Engineer: The target is a DUF2846 domain-containing protein from Pseudomonas proteolytica, possibly just one domain of it. What is the site like?

Analyst: It combines strands with loops that carry acidic and hydrophobic side chains. All structures and effects here come from structure prediction, with no binding measured.

Engineer: The target sequence is MHTRIKMLGAAIGFAFLTGCASVPMGAPDADAKLKTFSAPPQDQAGLYIYRDSFAGQGLKKTVTVDGKTIGETANRVYFYRLVNAGSHTIGTESEFSDNVINLVAVGGKNYYIRQSIRMGVFVGGASLTVVPEAVGQAHLQKCELAASR

The starting design, a 75-residue minibinder, is DFLRFQLEFMRRIRRMIEHKLAVTEREMGANAAAGEGEAAEIERERLERHYARLQRNLGMARFQERVLIRLIRAQ

Modelled complex:
Amino acid sequence: MHTRIKMLGAAIGFAFLTGCASVPMGAPDADAKLKTFSAPPQDQAGLYIYRDSFAGQGLKKTVTVDGKTIGETANRVYFYRLVNAGSHTIGTESEFSDNVINLVAVGGKNYYIRQSIRMGVFVGGASLTVVPEAVGQAHLQKCELAASR
Amino acid sequence: DFLRFQLEFMRRIRRMIEHKLAVTEREMGANAAAGEGEAAEIERERLERHYARLQRNLGMARFQERVLIRLIRAQ
């Protein structure tokens, strides 16, 4: 047993975990099909937006695409969105503001956007990172499809 | 001393939230003046979510500030 497990502390004191959050889930068949990671049509791009962490299990975080809310994440869920090729914004709720990334999507390609939970003052925040395809696909194996708007 | 440090930290957080609320209120007014359209509706929804979040955070900051003041007075 490593003494490093006796961490410190200060960060954890602010994330009050009163229970696990849950969100509406997508169909299992749709989840299975999306996990083939098939290429989208040549004039469109696929966006896999996911939260693969177990940390922050009491937190739901709103996700937006081009400013429009598509749903809230919980632990180990993902959304899929088909968008036109070109410039898009993807956003996540954070504690005191949203965090937004810009993506220039190439047609025919899938993109993998990872949401990370951040330590906060009252509740945890979140940020987004585009990750390499192989990394995102491996992470998504641990996630299940959530229902989106 | 530790309680007074926590109180000053929470006061700084409250003031930061108050500043963000003031900025957001000005943005909401500008959005309303800009008229209608899909872009204006998307921005309005973003601003309303942001405002509601800041209001909740302000409530939490004010509550924790009151608790810290009472704890200091009870020393």

The first step is N57H+Q64T, in the binder's second helix. N57 hydrogen-bonds to the target's E95 backbone and touches its F96 and F122; Q64 also meets F122. Would the variant bind better or worse?

Analyst: Worse, by prediction. It cannot be placed reliably on the target, so no new contacts explain the drop. The starting design remains the baseline.

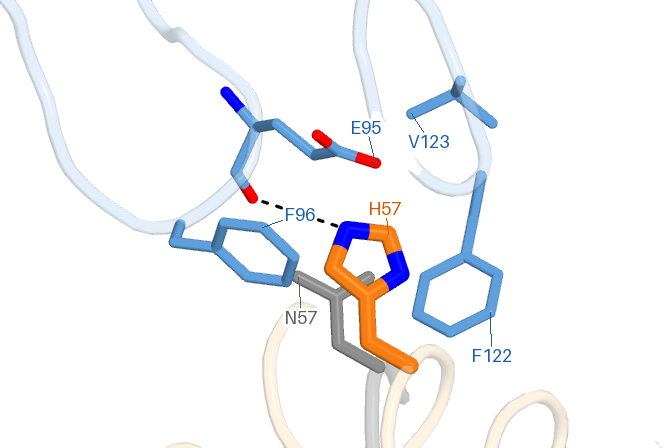
N57H near target E95, F96, F122 and V123, with the old side chain gray, the new one orange and target residues blue. Here and below, any dashes link polar atoms that lie close in one sampled model; the text follows the consensus of the predictions, so the two can differ.

Engineer: In F9E+I42A, the first helix's F9 rests on target V121, and the second helix's I42 on target G67 and K68. Does this raise, lower or preserve binding?

Analyst: It lowers predicted binding sharply, leaving no dependable pose. Charging one hydrophobic contact and shrinking another could each be costly.

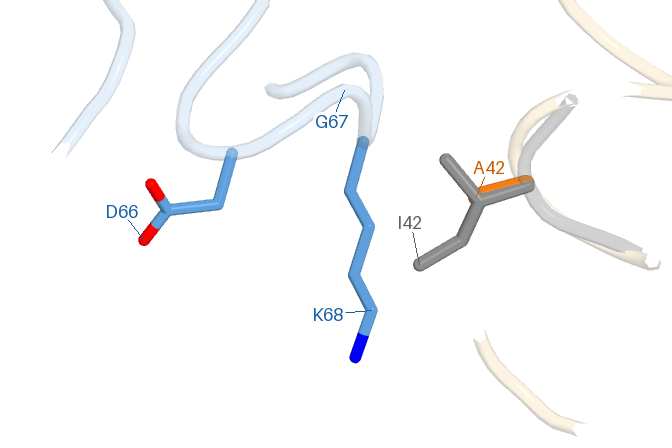
I42A laid onto the earlier pose, near target D66, G67 and K68.

Engineer: I42N+N57R changes the residue against target G67 and K68 and the one bonded to the E95 backbone. How does it compare with the baseline?

Analyst: It is predicted to bind far worse, and its placement is uncertain. Asparagine offers less nonpolar surface, and arginine may be too long for position 57.

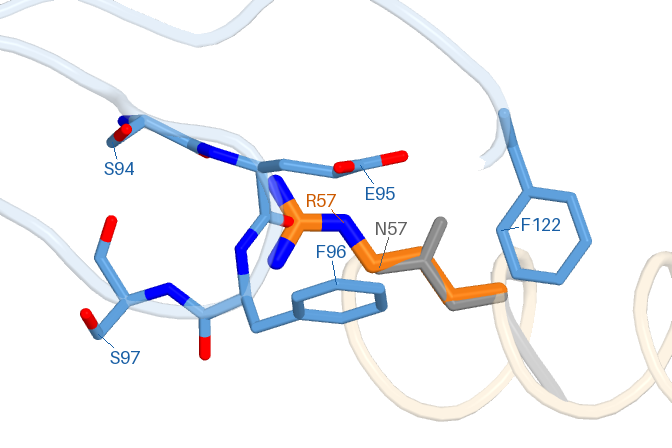
N57R laid onto the earlier pose, near target E95, F96 and F122.

Engineer: R53 touches target S97, bonds to the S94 backbone and forms a salt bridge with D98, while M60 lies against F122. Can I order R53E+M60S without worrying about losing binding?

Analyst: No, a large drop is predicted, with no reliable pose. Glutamate probably repels D98, and serine could cover little of the F122 ring.

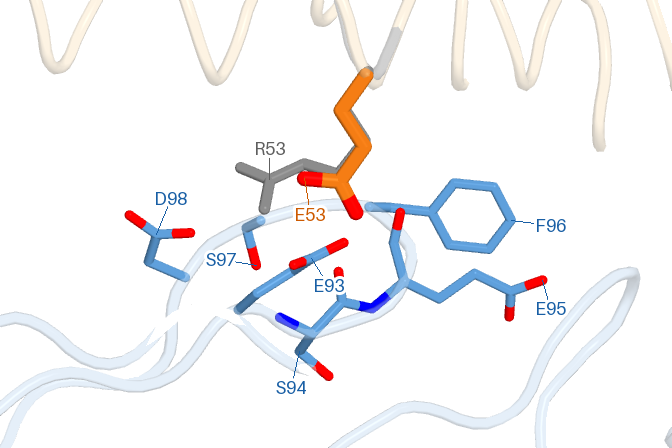
R53E laid onto the earlier pose, near target E93, S94, S97 and D98.

Engineer: D1, at the binder's tip, has no lasting target contact. Does D1S reduce binding?

Analyst: No, predicted binding holds. Serine also stays clear of the target, and the baseline is unchanged.

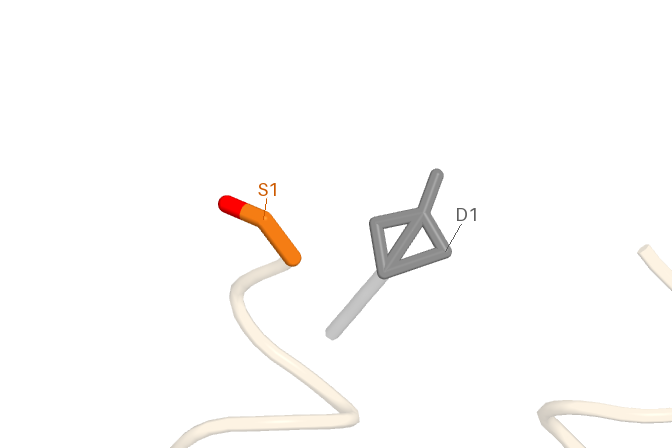
D1S, with no target residue close enough to draw.

Engineer: On the second helix, A40 is off the interface and H50 touches target S97. Is A40V+H50L neutral?

Analyst: No, it is predicted to be beneficial and becomes the baseline. V40 makes no contact, and L50 keeps S97. Binder R46 replaces R49 in the salt bridge to target D98, R53 trades packing against S97 for E93, and I13 reaches V121. Leucine may seat the helix better, though neither mutation is isolated.

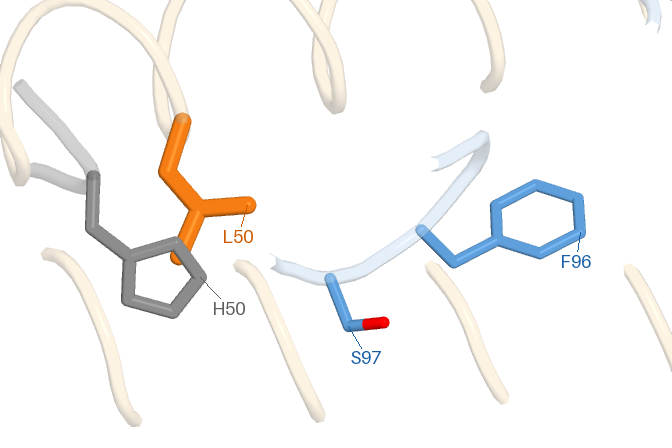
H50L beside target F96 and S97.

Engineer: M16, in the first helix, leans on target F96. Would M16L bind better or worse?

Analyst: Worse, in the prediction. Leucine only grazes F96, suggesting that methionine's longer, flexible chain is needed to reach the ring.

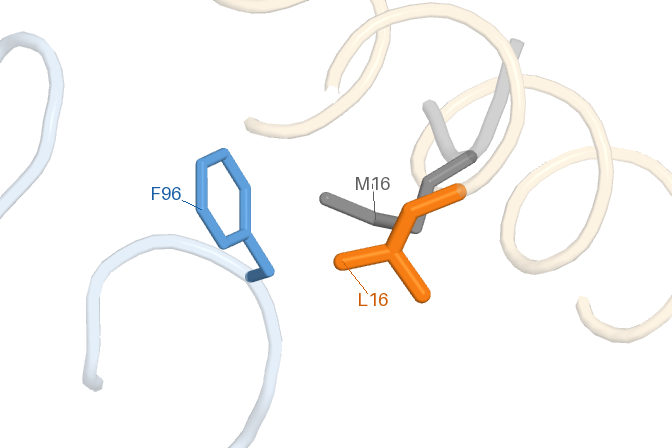
M16L beside target F96.

Engineer: N57H+Q64T returns on the current baseline. N57 still meets the target's E95 backbone, F96 and F122, while Q64 touches its I12 and F122. Is binding raised, lowered or preserved?

Analyst: Predicted binding rises, and both mutations are carried forward. H57 retains the hydrogen bond and both aromatic contacts and adds packing against E95; T64 just brushes F122. This pair fared worse before A40V+H50L, so its value appears to depend on the surrounding design.

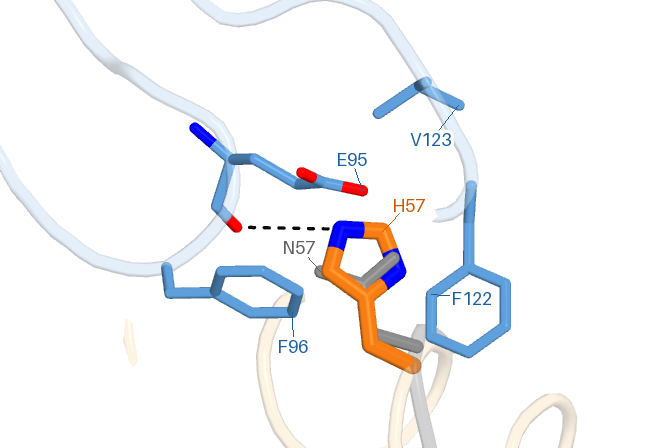
N57H among target E95, F96, F122 and V123.

Engineer: E18, in the first helix, does not engage the target. After E18Q, how does the binder compare?

Analyst: It is predicted to bind better, so Q18 joins the baseline. Glutamine makes no contact either. Removing a negative charge might suit this acidic site, but the contacts offer no explanation.

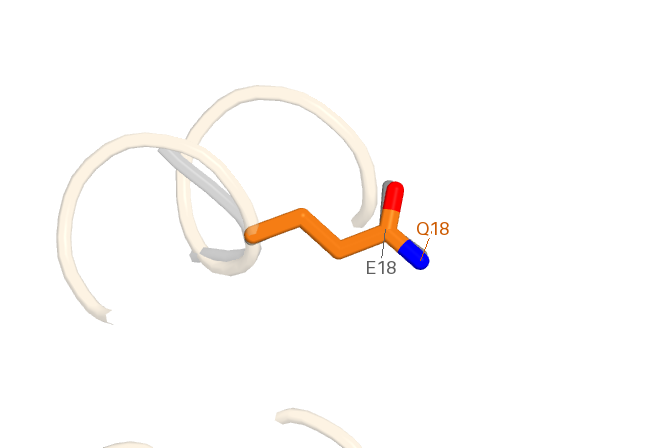
E18Q, with the old binder laid onto the new pose and no target residue close enough to draw.

Engineer: F2 and E8, early in the first helix, have no regular target partners. Can I safely order F2W+E8G?

Analyst: No, binding is expected to drop. Neither replacement gains a partner, and binder R46 loses its packing against target D98. Glycine may loosen the helix.

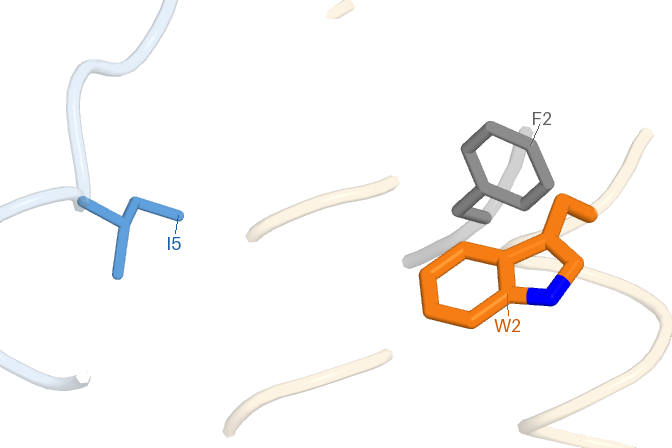
F2W near target I5.

Engineer: In L3Y+R49H, L3 is off the interface and R49 now hydrogen-bonds to T69 on a target strand. Does this reduce binding?

Analyst: Yes, it reduces predicted binding. Neither new residue holds on to the target, and binder R53 loses its salt bridge with target E93. Histidine is probably too short to reach T69.

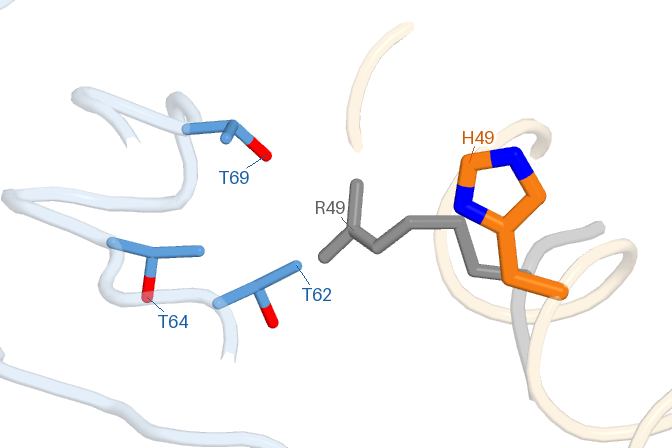
R49H near target T62, T64 and T69.

Engineer: L3Y+R46H pairs that same noncontacting position with the arginine that lies against target D98 and salt-bridges to it. Is this neutral?

Analyst: Yes, it is predicted to be neutral, so the baseline stands. H46 hydrogen-bonds to D98, while binder R49 picks up the salt bridge and touches target T62, perhaps compensating. Y3 stays out of contact, and its tolerance here points toward R49H as the previous step's problem.

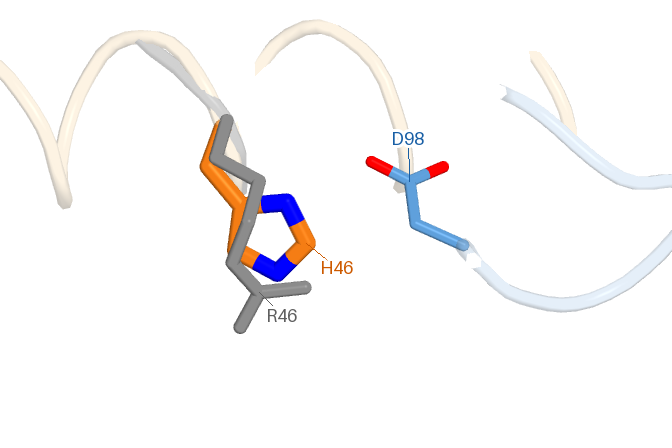
R46H beside target D98.

Engineer: R46M+Q75D changes that D98 partner and the binder's last residue, which contacts nothing on the target. Better or worse?

Analyst: Far worse, by prediction, with no trustworthy pose. Methionine cannot offer D98 a salt bridge or a good hydrogen bond, although the added acid may contribute too.

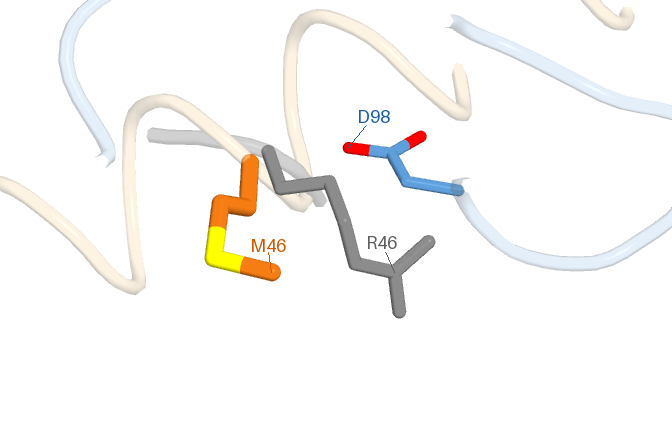
R46M near target D98.

Engineer: F9 covers target V121, and L68 in the second helix has no target partner. Does F9M+L68A raise, lower or preserve binding?

Analyst: It lowers predicted binding greatly. Neither replacement engages the target, and binder I13 loses target F122. The broad phenylalanine ring may anchor this loop, though trimming L68 could also disturb the binder's fold.

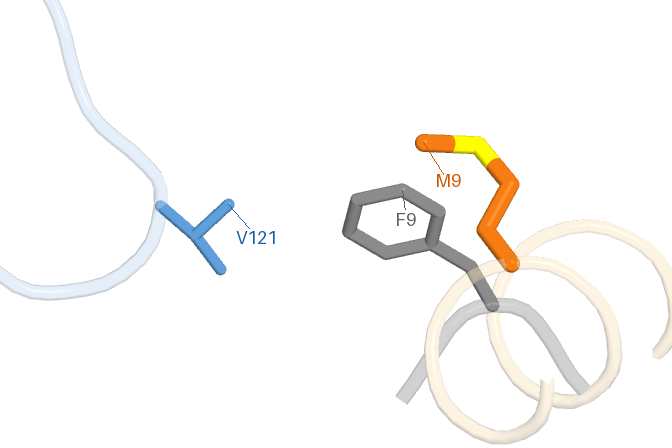
F9M near target V121.

Engineer: R49 bonds to target T69, and M60 sits against target F122. How does R49E+M60R compare?

Analyst: It is predicted to bind far worse. Both contacts disappear and the binder shifts, with F9, R46 and R53 losing their packing against target V121, D98 and E93, respectively. An acid near D98 and a charge in a hydrophobic patch are both plausible causes.

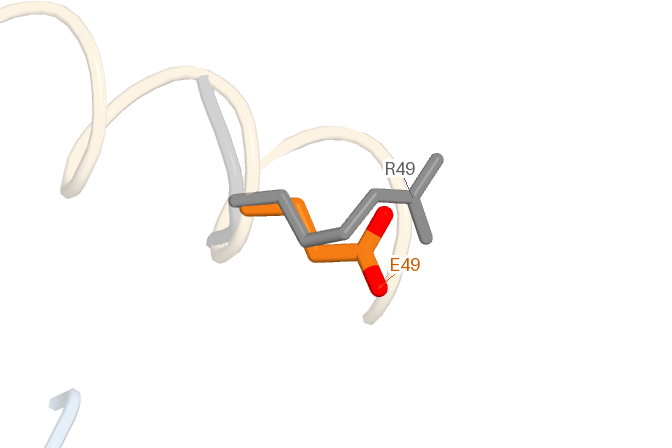
R49E, with the old binder laid onto the new pose and no target residue close enough to draw.

Engineer: R70, late in the second helix, is outside the interface. Can I order R70E without losing binding?

Analyst: Yes, binding is expected to hold steady. E70 remains out of contact, so charge seems to matter little there. The baseline keeps R70.

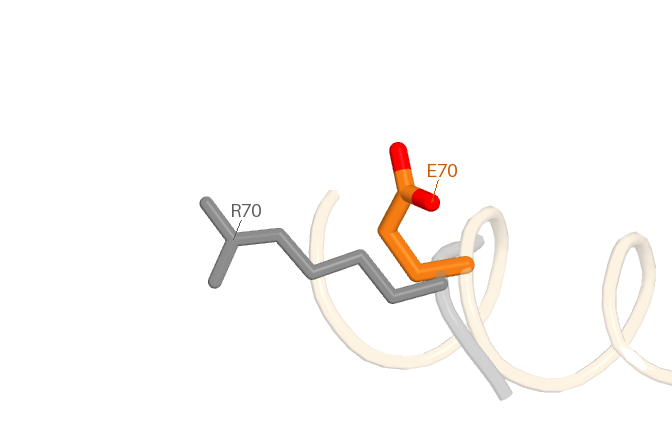
R70E, with no target residue close enough to draw.

Engineer: Q6, in the first helix, has no settled contact, whereas M60 meets target F122. Does Q6W+M60I reduce binding?

Analyst: Yes, predicted binding falls steeply. I60 still touches F122 and W6 finds no partner, so the contacts leave the drop unexplained. Isoleucine's branching or tryptophan's bulk may fit poorly.

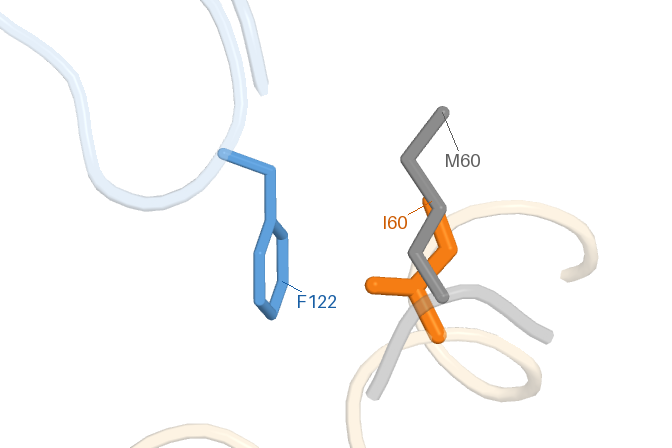
M60I beside target F122.

Engineer: M10, in the first helix, touches target F122. H57 nestles among target E95, F96 and F122 and bonds to the E95 backbone. Is M10I+H57L neutral?

Analyst: No, it is predicted to be detrimental. Both replacements keep their packing, but leucine cannot make the hydrogen bond. Binder R53 bonds to that backbone instead, I13 gains target F96 and R49 gains T62, while R46 loses D98 and L50 loses S97. Position 57 may need a polar group to keep the helix aligned.

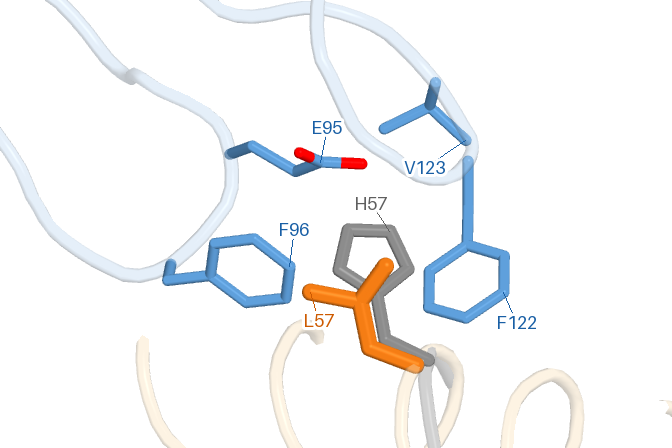
H57L among target E95, F96, F122 and V123.

Engineer: Q6R+R46K changes the noncontacting Q6 and the arginine paired with target D98. Would it bind better or worse?

Analyst: Worse, as modelled. R6 gains no partner, and K46 scarcely reaches D98, although binder R49 forms a salt bridge there. Positive charge alone seems insufficient at 46, but Q6R may share the blame.

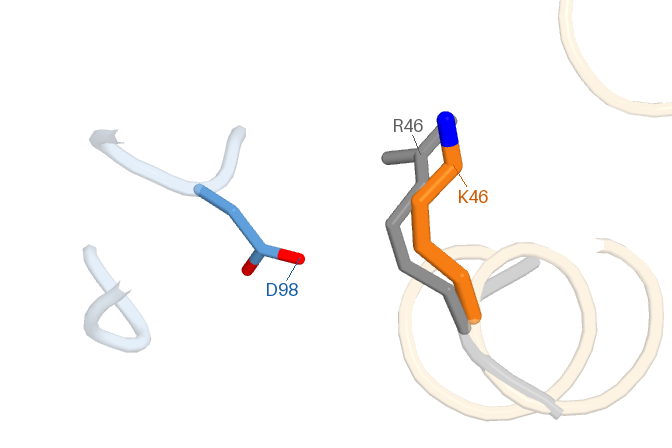
R46K near target D98.

Engineer: Which design is best overall?

Analyst: The one carrying E18Q+A40V+H50L+N57H+Q64T. It is predicted to bind far better than the start, with a confidently modelled interface. Its sequence is DFLRFQLEFMRRIRRMIQHKLAVTEREMGANAAAGEGEAVEIERERLERLYARLQRHLGMARFTERVLIRLIRAQ

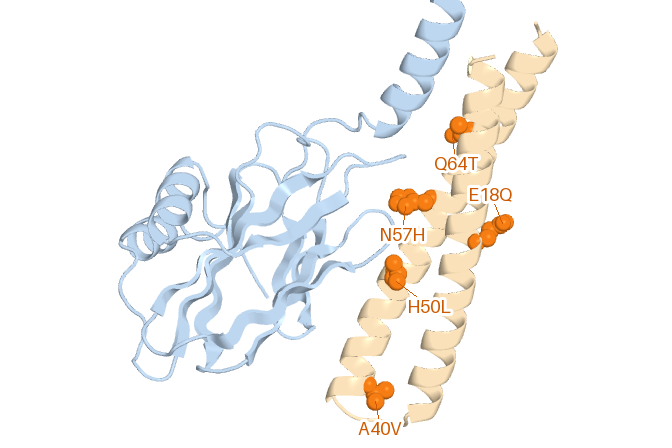
The final complex, with the target pale blue, the binder pale orange and side chains that differ from the start as orange spheres.

Engineer: What does this target want from a binder?

Analyst: The predictions favor hydrophobic cover for its loops. Binder F9 and I13 meet target V121; M10, I13, M60 and A61 surround F122; and M16, I17, L54 and the chain of K20 lie against F96. Between the two rings, H57 combines packing with a hydrogen bond to the E95 backbone, favored once V40 and L50 are present.

The polar side favors arginines: binder R53 for target E93, D98 and the S94 and S97 backbone, R46 for D98, and R49 for T69. Histidine is tolerated at 46. Binder L50 covers target S97, I42 rests against G67 and K68, and E38 pairs with K68.

The predictions argue against acids at 49 or 53, charged or small polar residues in the hydrophobic contacts, and glycine within a helix. Even conservative swaps such as M16L can lose reach. Most mutations come in pairs, so their individual roles remain inferences.